Designing a minibinder against NapD

A tyrosine on one strand of NapD, from Caldithrix abyssi, meets all three helices of the 94-residue minibinder that serves as the starting design. Every structure and binding outcome here comes from computer prediction, with nothing measured.

Target sequence: MAIAGVAILTKKEEVQKVYQRLEQLPEITTYGIHEGHYIVAVIETTPQTNLKAYLEEVQNNDPAILGIYPAYVNFEDEVSEIEIDQKDA

Starting binder sequence: SRAALRRALRAVRIGARQFERVINETEAKVNELEGRISPRKVRSYRRSVQNLRDSLENMMRLAENPELSASIVALLFEIAVEPSRRYLARVEAQ

Backbone model:
């Protein structure tokens, strides 16, 4: 599982619509709109999902998103009794 | 305003200290577990500790970024502390 804390910069006039669209994504928990056009969010992905690629897709699919600033990233894997492949990176 | 900026910068320092404390506590627990749990688990935990240290360094760099306000960075630190505490609790449960 990967967890990222991000600041999402939007076009000012579209921030409310971006916020609503982001709330539809199961991987994303939003923490409000800040200073008119920033959305602070936490993104939690499965181990199978490349976090960088996911963030790029979110930005590419929403032209009102001007940038995503990843601040916190942790790849929180719990080693189970079933063998888990570790990836170098 | 200058007062709001000072409050935000103080909040950044407080958040960074809290986050770093959780990182250090997590590392200390991993070190305590070495030899008691599989080397594979120790390596996985140490990788996560390093990811958290890299995140601390990155958020301190973001605090110097003119495109982001200090209050945004302070909030980012605040939201990072809780997941980090949850991770520490999982390590402690080993």
């Amino acid at each position: 599982m990967a967890i990222a804390g991000v600041a999402i910069l939007t076009k000012k006039e579209e921030v409310q619509k971006v916020y609503q669209r982001l709330e539809q994504l199961p991987e994303i928990t939003t923490y409000g709109i800040h200073e008119g056009h920033y959305i602070v969010a936490v993104i939690e992905t499965t181990p199978q999902t490349n976090l960088k690629a996911y963030l790029e897709e979110v930005q590419n699919n929403d032209p009102a998103i001007l940038g995503i600033y990843p601040a916190y990233v942790n790849f929180e894997d719990e080693v189970s009794e079933i063998e888990i492949d570790q990836k170098d990176a | 305003s200058r007062a709001a900026l000072r409050r935000a910068l103080r909040a950044v320092r407080i958040g960074a200290r809290q986050f770093e404390r959780v990182i250090n506590e997590t590392e200390a627990k991993v070190n305590e577990l070495e030899g008691r749990i599989s080397p594979r688990k120790v390596r996985s935990y140490r990788r996560s500790v390093q990811n958290l240290r890299d995140s601390l360094e990155n958020m301190m760099r973001l605090a110097e970024n003119p495109e982001l306000s200090a209050s945004i960075v302070a909030l980012l630190f605040e939201i990072a502390v809780e997941p980090s505490r949850r991770y520490l609790a999982r390590v402690e449960a080993q």

What does L52Y do in the binder's second helix, where leucine rests against target Y72 and N74? The predicted effect is neutral, so the starting design stays. Tyrosine keeps touching N74 and hydrogen-bonds to it, but leaves Y72, while binder S48 loses its hydrogen bond to the target's F75 backbone. Gains and losses may cancel.

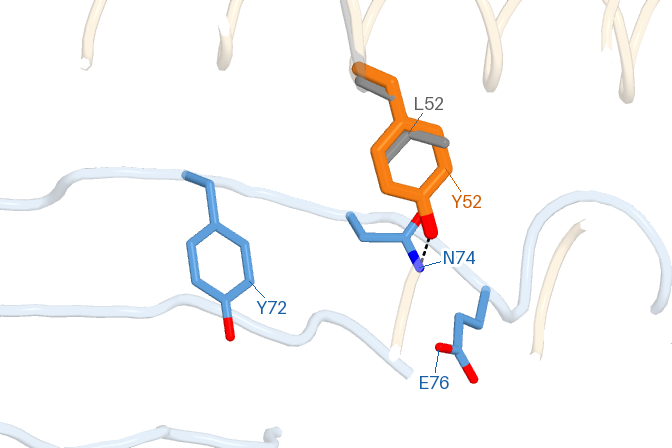
L52Y near target Y72, N74 and E76, with the old side chain gray, the new one orange and the target's residues blue. Here and below, any dashes link polar atoms that lie close in one sampled model; the discussion ignores those that don't recur across predictions.

How does S48Q+L75S+R90H fare, replacing that backbone-bonding serine, a leucine against target H34 and V40, and an arginine salt-bridged to target E76? The combination is computed to be unfavorable. No reliable bound arrangement emerges, and the three changes cannot be judged separately.

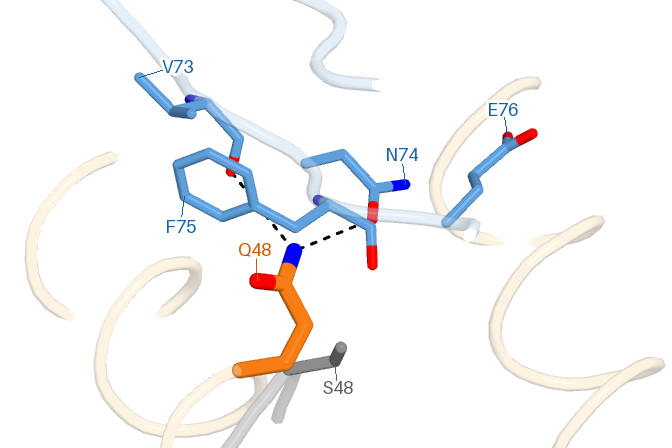
S48Q near target V73, N74, F75 and E76.

What about F19D+N51H+I72L? Binder F19 lies against target Y72, N51 grazes target V73 and F75, and I72 contacts target H34 and Y38. The predicted effect is strongly negative, and the binder's placement becomes uncertain. Putting a charge beside the Y72 ring could be costly, but this design does not isolate that change.

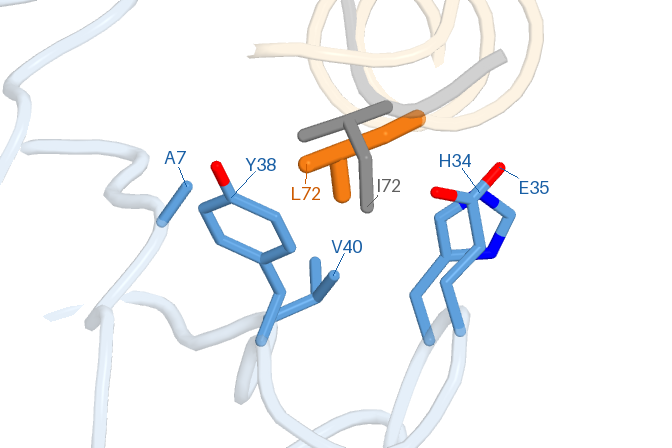
I72L near target A7, H34, E35, Y38 and V40.

Does K41Q matter, given that this second-helix lysine only brushes target V79? Predicted binding is essentially unchanged. Glutamine makes no lasting contact, and binder R90's salt bridge to target E76 also drops out. Position 41 seems peripheral.

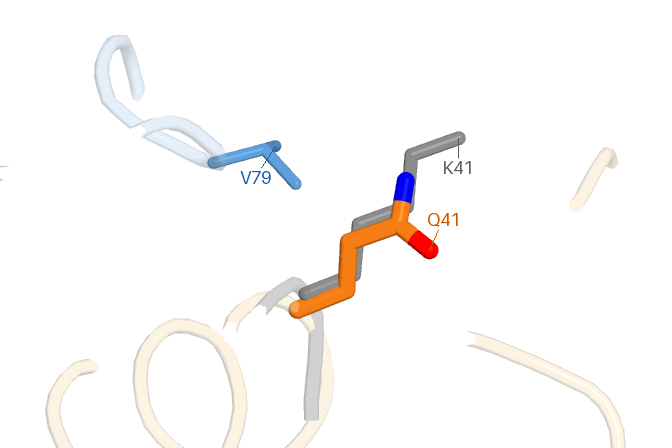
K41Q near target V79.

What follows from L75M, at the third-helix leucine lying against target H34 and V40? The computed result is level with the starting design, which remains the best design so far. Methionine touches the same residues, so one flexible nonpolar side chain apparently stands in for another.

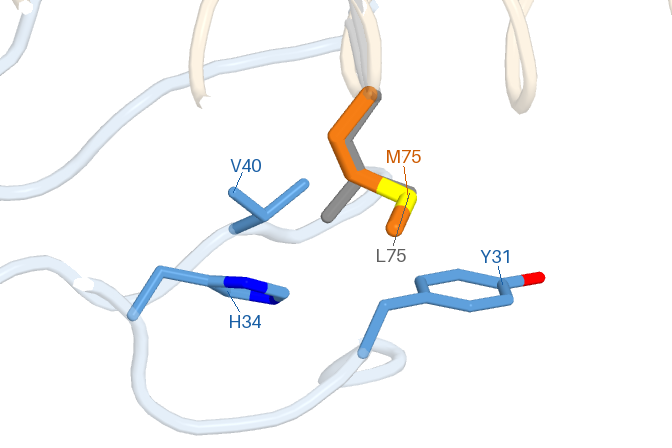
L75M near target Y31, H34 and V40.

And I72L alone, where the binder's isoleucine meets target H34 and Y38? This change is computed to be favorable and is carried forward. Leucine keeps both contacts, reaches target A7 and hydrogen-bonds to H34 through its backbone. Binder S48 and N51 gain hydrogen bonds to target N74 and the F75 backbone, respectively, though binder M59 leaves target Y72. Leucine's branching, farther from the backbone, may fit better. The earlier triple's setback therefore probably involves F19D, N51H or both.

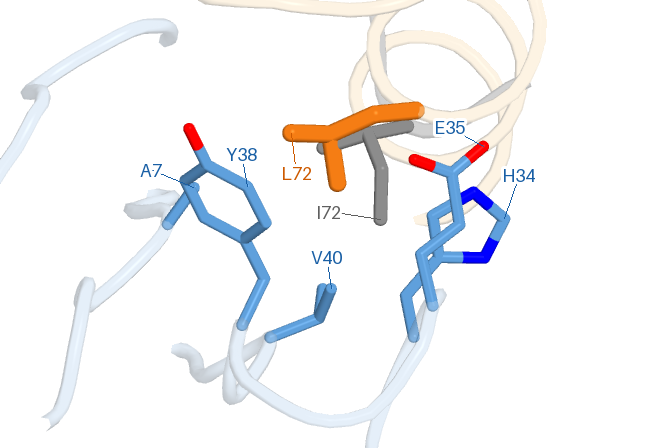
I72L near target A7, H34, E35, Y38 and V40.

What happens with M59A+A80F+P83T, when binder M59 touches target A71, A80 touches target Y72, and P83 touches target I3 and Y72? Together they are computed to be strongly unfavorable, leaving no dependable model of the complex. Crowding by phenylalanine or lost nonpolar contact at the other positions could contribute.

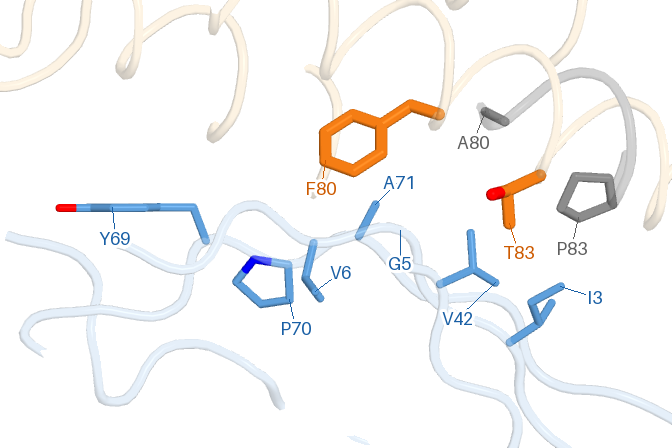
A80F and P83T near target I3, G5, V6, V42, Y69, P70 and A71.

Does Q18R make a difference, at a first-helix glutamine with no stable target contact? Its predicted effect is positive, and it joins the best design so far. Arginine makes no stable contact either, so the contacts do not explain the gain.

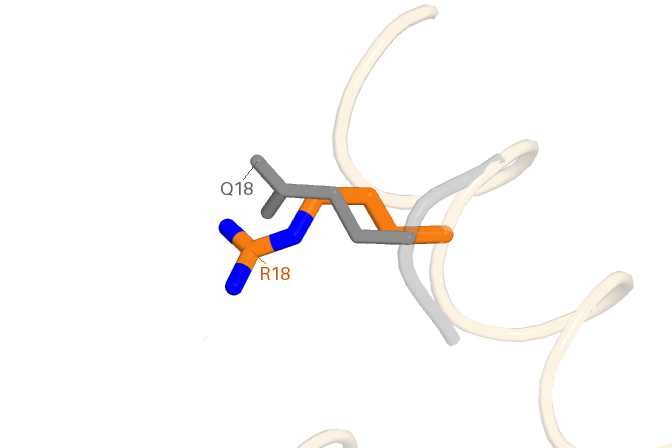
Q18R, with no target residue close enough to draw.

What comes of R90N, at the third-helix arginine paired with target E76? The predicted effect is large and negative, with no trustworthy docking left. Asparagine is shorter and uncharged, suggesting that reach and positive charge matter here. The bridge alone may not explain this, since it vanishes with K41Q at no evident cost.

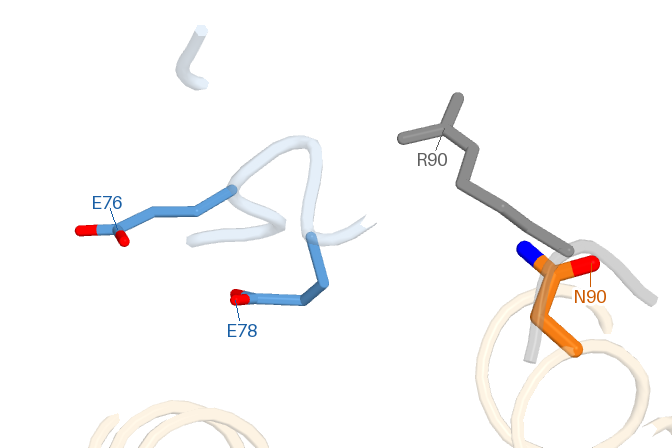
R90N near target E76 and E78.

How does L52K compare, with the leucine now resting on target N74? It is computed to be highly unfavorable. Lysine hydrogen-bonds to N74, and binder S44 and E67 gain bonds to target D77 and Y69. However, binder N51 loses its bond to the target's F75 backbone, and binder I79 leaves target V40. Since tyrosine is tolerated earlier, the likely problem is placing a charge in a partly sheltered position.

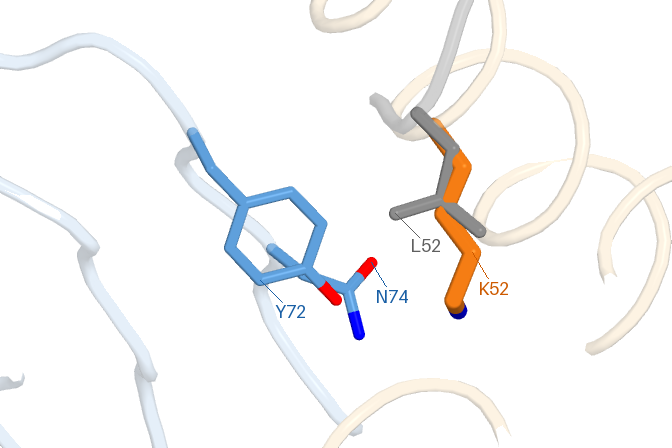
L52K near target Y72 and N74.

What does A80L do, where the third-helix alanine sits against target Y72? The predicted effect is sharply negative. Leucine touches target G5 and A71 instead, while binder S48 and L52 lose contacts with target N74, and N51 loses its bond to the target's F75 backbone. The extra bulk probably pries the second helix away, and crowding could also account for the triple containing A80F.

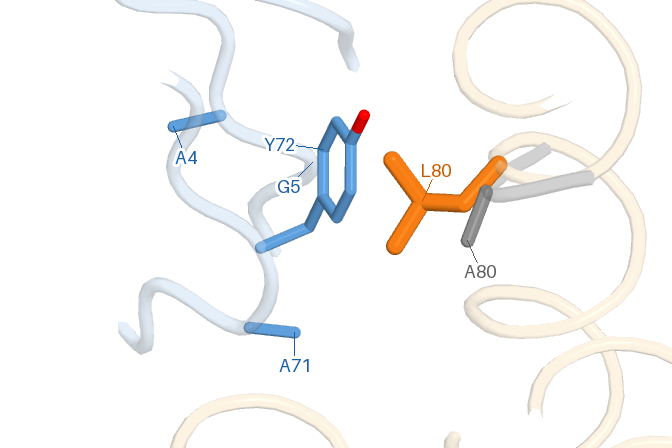
A80L near target A4, G5, A71 and Y72.

And P83F, at the third-helix proline now touching target Y72? This is computed to be strongly favorable and is kept. Phenylalanine spans target I3, V42 and Y72. Binder E67 gains a hydrogen bond to target Y69, although binder I79 leaves target V40. The ring likely covers a nonpolar patch that proline cannot fill, and removing proline may also steady the helix.

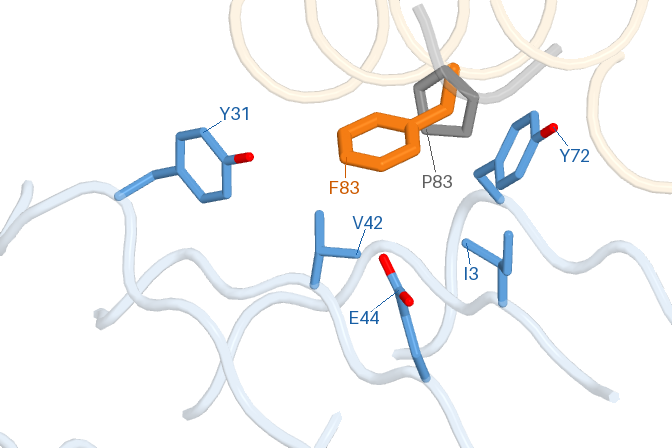
P83F near target I3, Y31, V42, E44 and Y72.

How does E20L+E64R+L75Y turn out, replacing two glutamates without lasting target contacts and the leucine against target H34 and V40? The predicted effect is positive, and all three changes carry forward. Tyrosine retains both contacts and adds target Y31. Binder L76 gains target V40, while binder S71 loses its hydrogen bond to target E35. L20 and R64 still make no lasting contact. The ring's broader coverage is a plausible reason, but shedding two negative charges near an acidic target could also help.

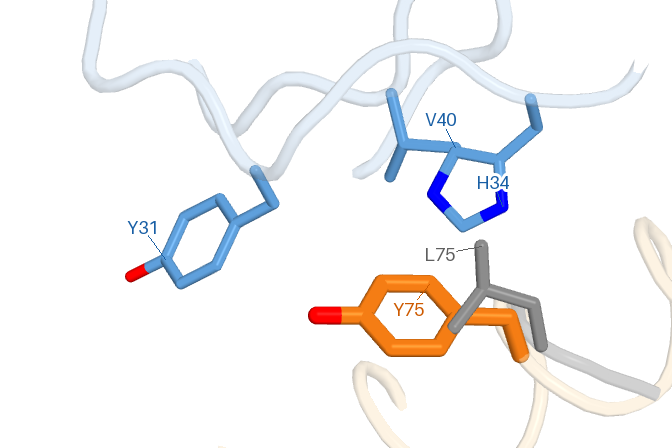
L75Y near target Y31, H34 and V40.

What of F83M, where the binder's ring covers target I3, V42 and Y72? The computed effect is about neutral, and phenylalanine stays. Methionine loses I3 but holds V42 and Y72, suggesting that nonpolar bulk matters more here than aromaticity.

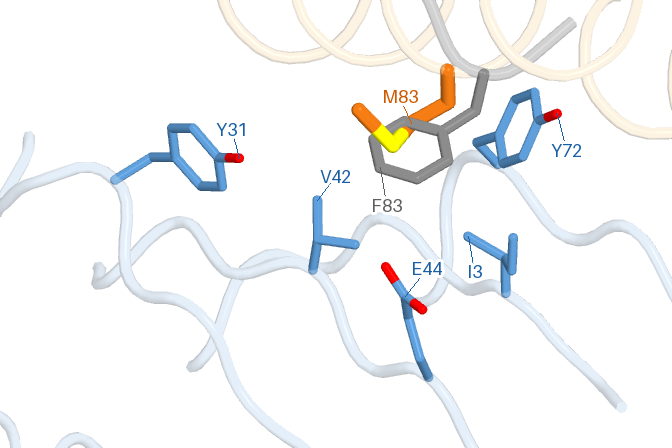
F83M near target I3, Y31, V42, E44 and Y72.

What happens with L62V+E67Q+S69I, at the end of the second helix and in the following loop? Binder L62 touches target A71, E67 hydrogen-bonds to target Y69 and, through its backbone, Y38, and S69 hydrogen-bonds to target E35. The set is computed to be very unfavorable. Valine loses A71, glutamine keeps only the backbone bond, and isoleucine merely leans on E35. Binder M59 regains target Y72 and S71 regains its bond to E35, apparently without compensating. Any of the three changes could be responsible.

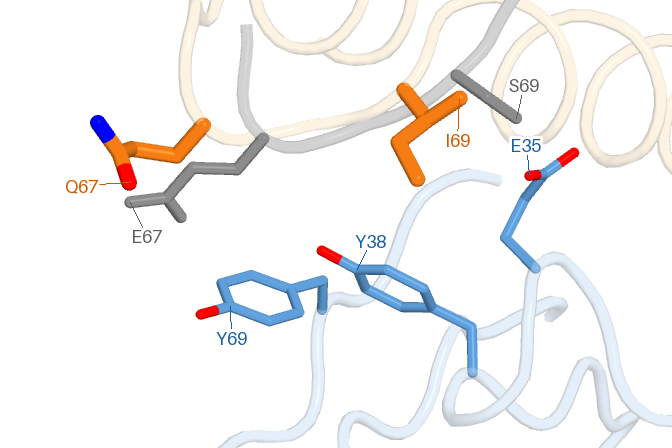
E67Q and S69I near target E35, Y38 and Y69.

What does N51R do, where the second-helix asparagine touches target N74 and hydrogen-bonds to the target's F75 backbone? Its predicted effect is negative. Arginine lies against F75 and forms a salt bridge with target E78, but gives up both original interactions. An exposed charge pair may be worth less than a short, well-placed bond to the strand.

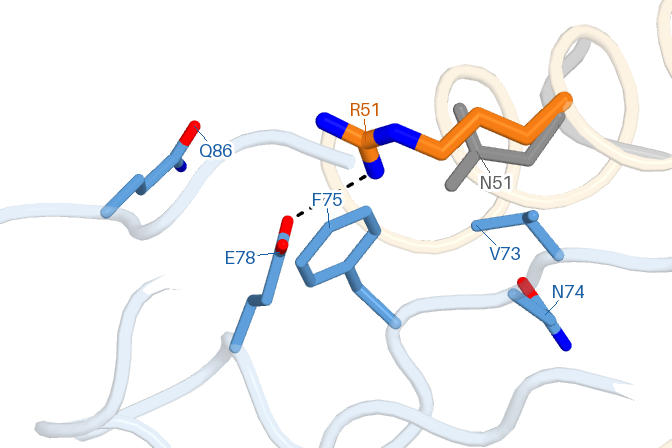
N51R near target V73, N74, F75, E78 and Q86.

The best design overall carries Q18R+E20L+E64R+I72L+L75Y+P83F. It is predicted to bind far better than the start, with a confidently modelled interface.

Final binder sequence: SRAALRRALRAVRIGARRFLRVINETEAKVNELEGRISPRKVRSYRRSVQNLRDSLENMMRLARNPELSASLVAYLFEIAVEFSRRYLARVEAQ

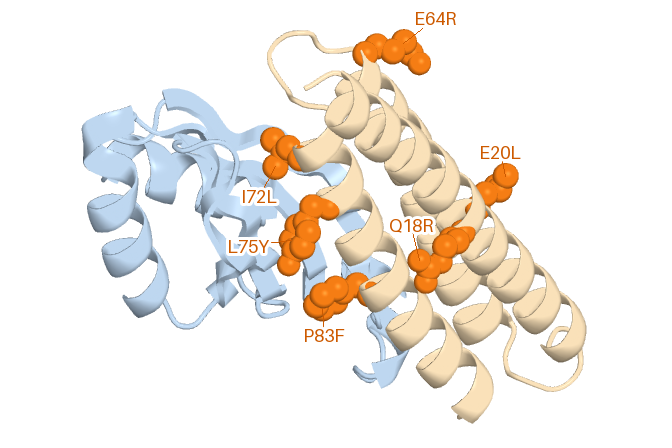
The whole final complex, with the target pale blue, the binder pale orange and side chains that differ from the start as orange spheres.

What, then, does NapD want from a binder? The predictions favor a third helix that covers the target's strands with nonpolar and aromatic side chains. That means leucine at binder position 72, phenylalanine or methionine at 83, and a small alanine at 80 against target Y72. Tyrosine at 75 belongs to the best design, though its contribution is not isolated.

Along target P70 to F75, the favored design makes backbone hydrogen bonds through the short polar side chains of binder S48, N51, S55 and N58, with F19, L52, M59 and L62 supplying nonpolar contact nearby. It also retains loop residues E67 and S69, and R90 opposite target E76. Away from the interface, R18 is favored for unexplained reasons.

The predictions argue against extra bulk at binder position 80, lysine at 52, arginine at 51, asparagine at 90, and altering 62, 67 and 69 together in ways that shed their contacts.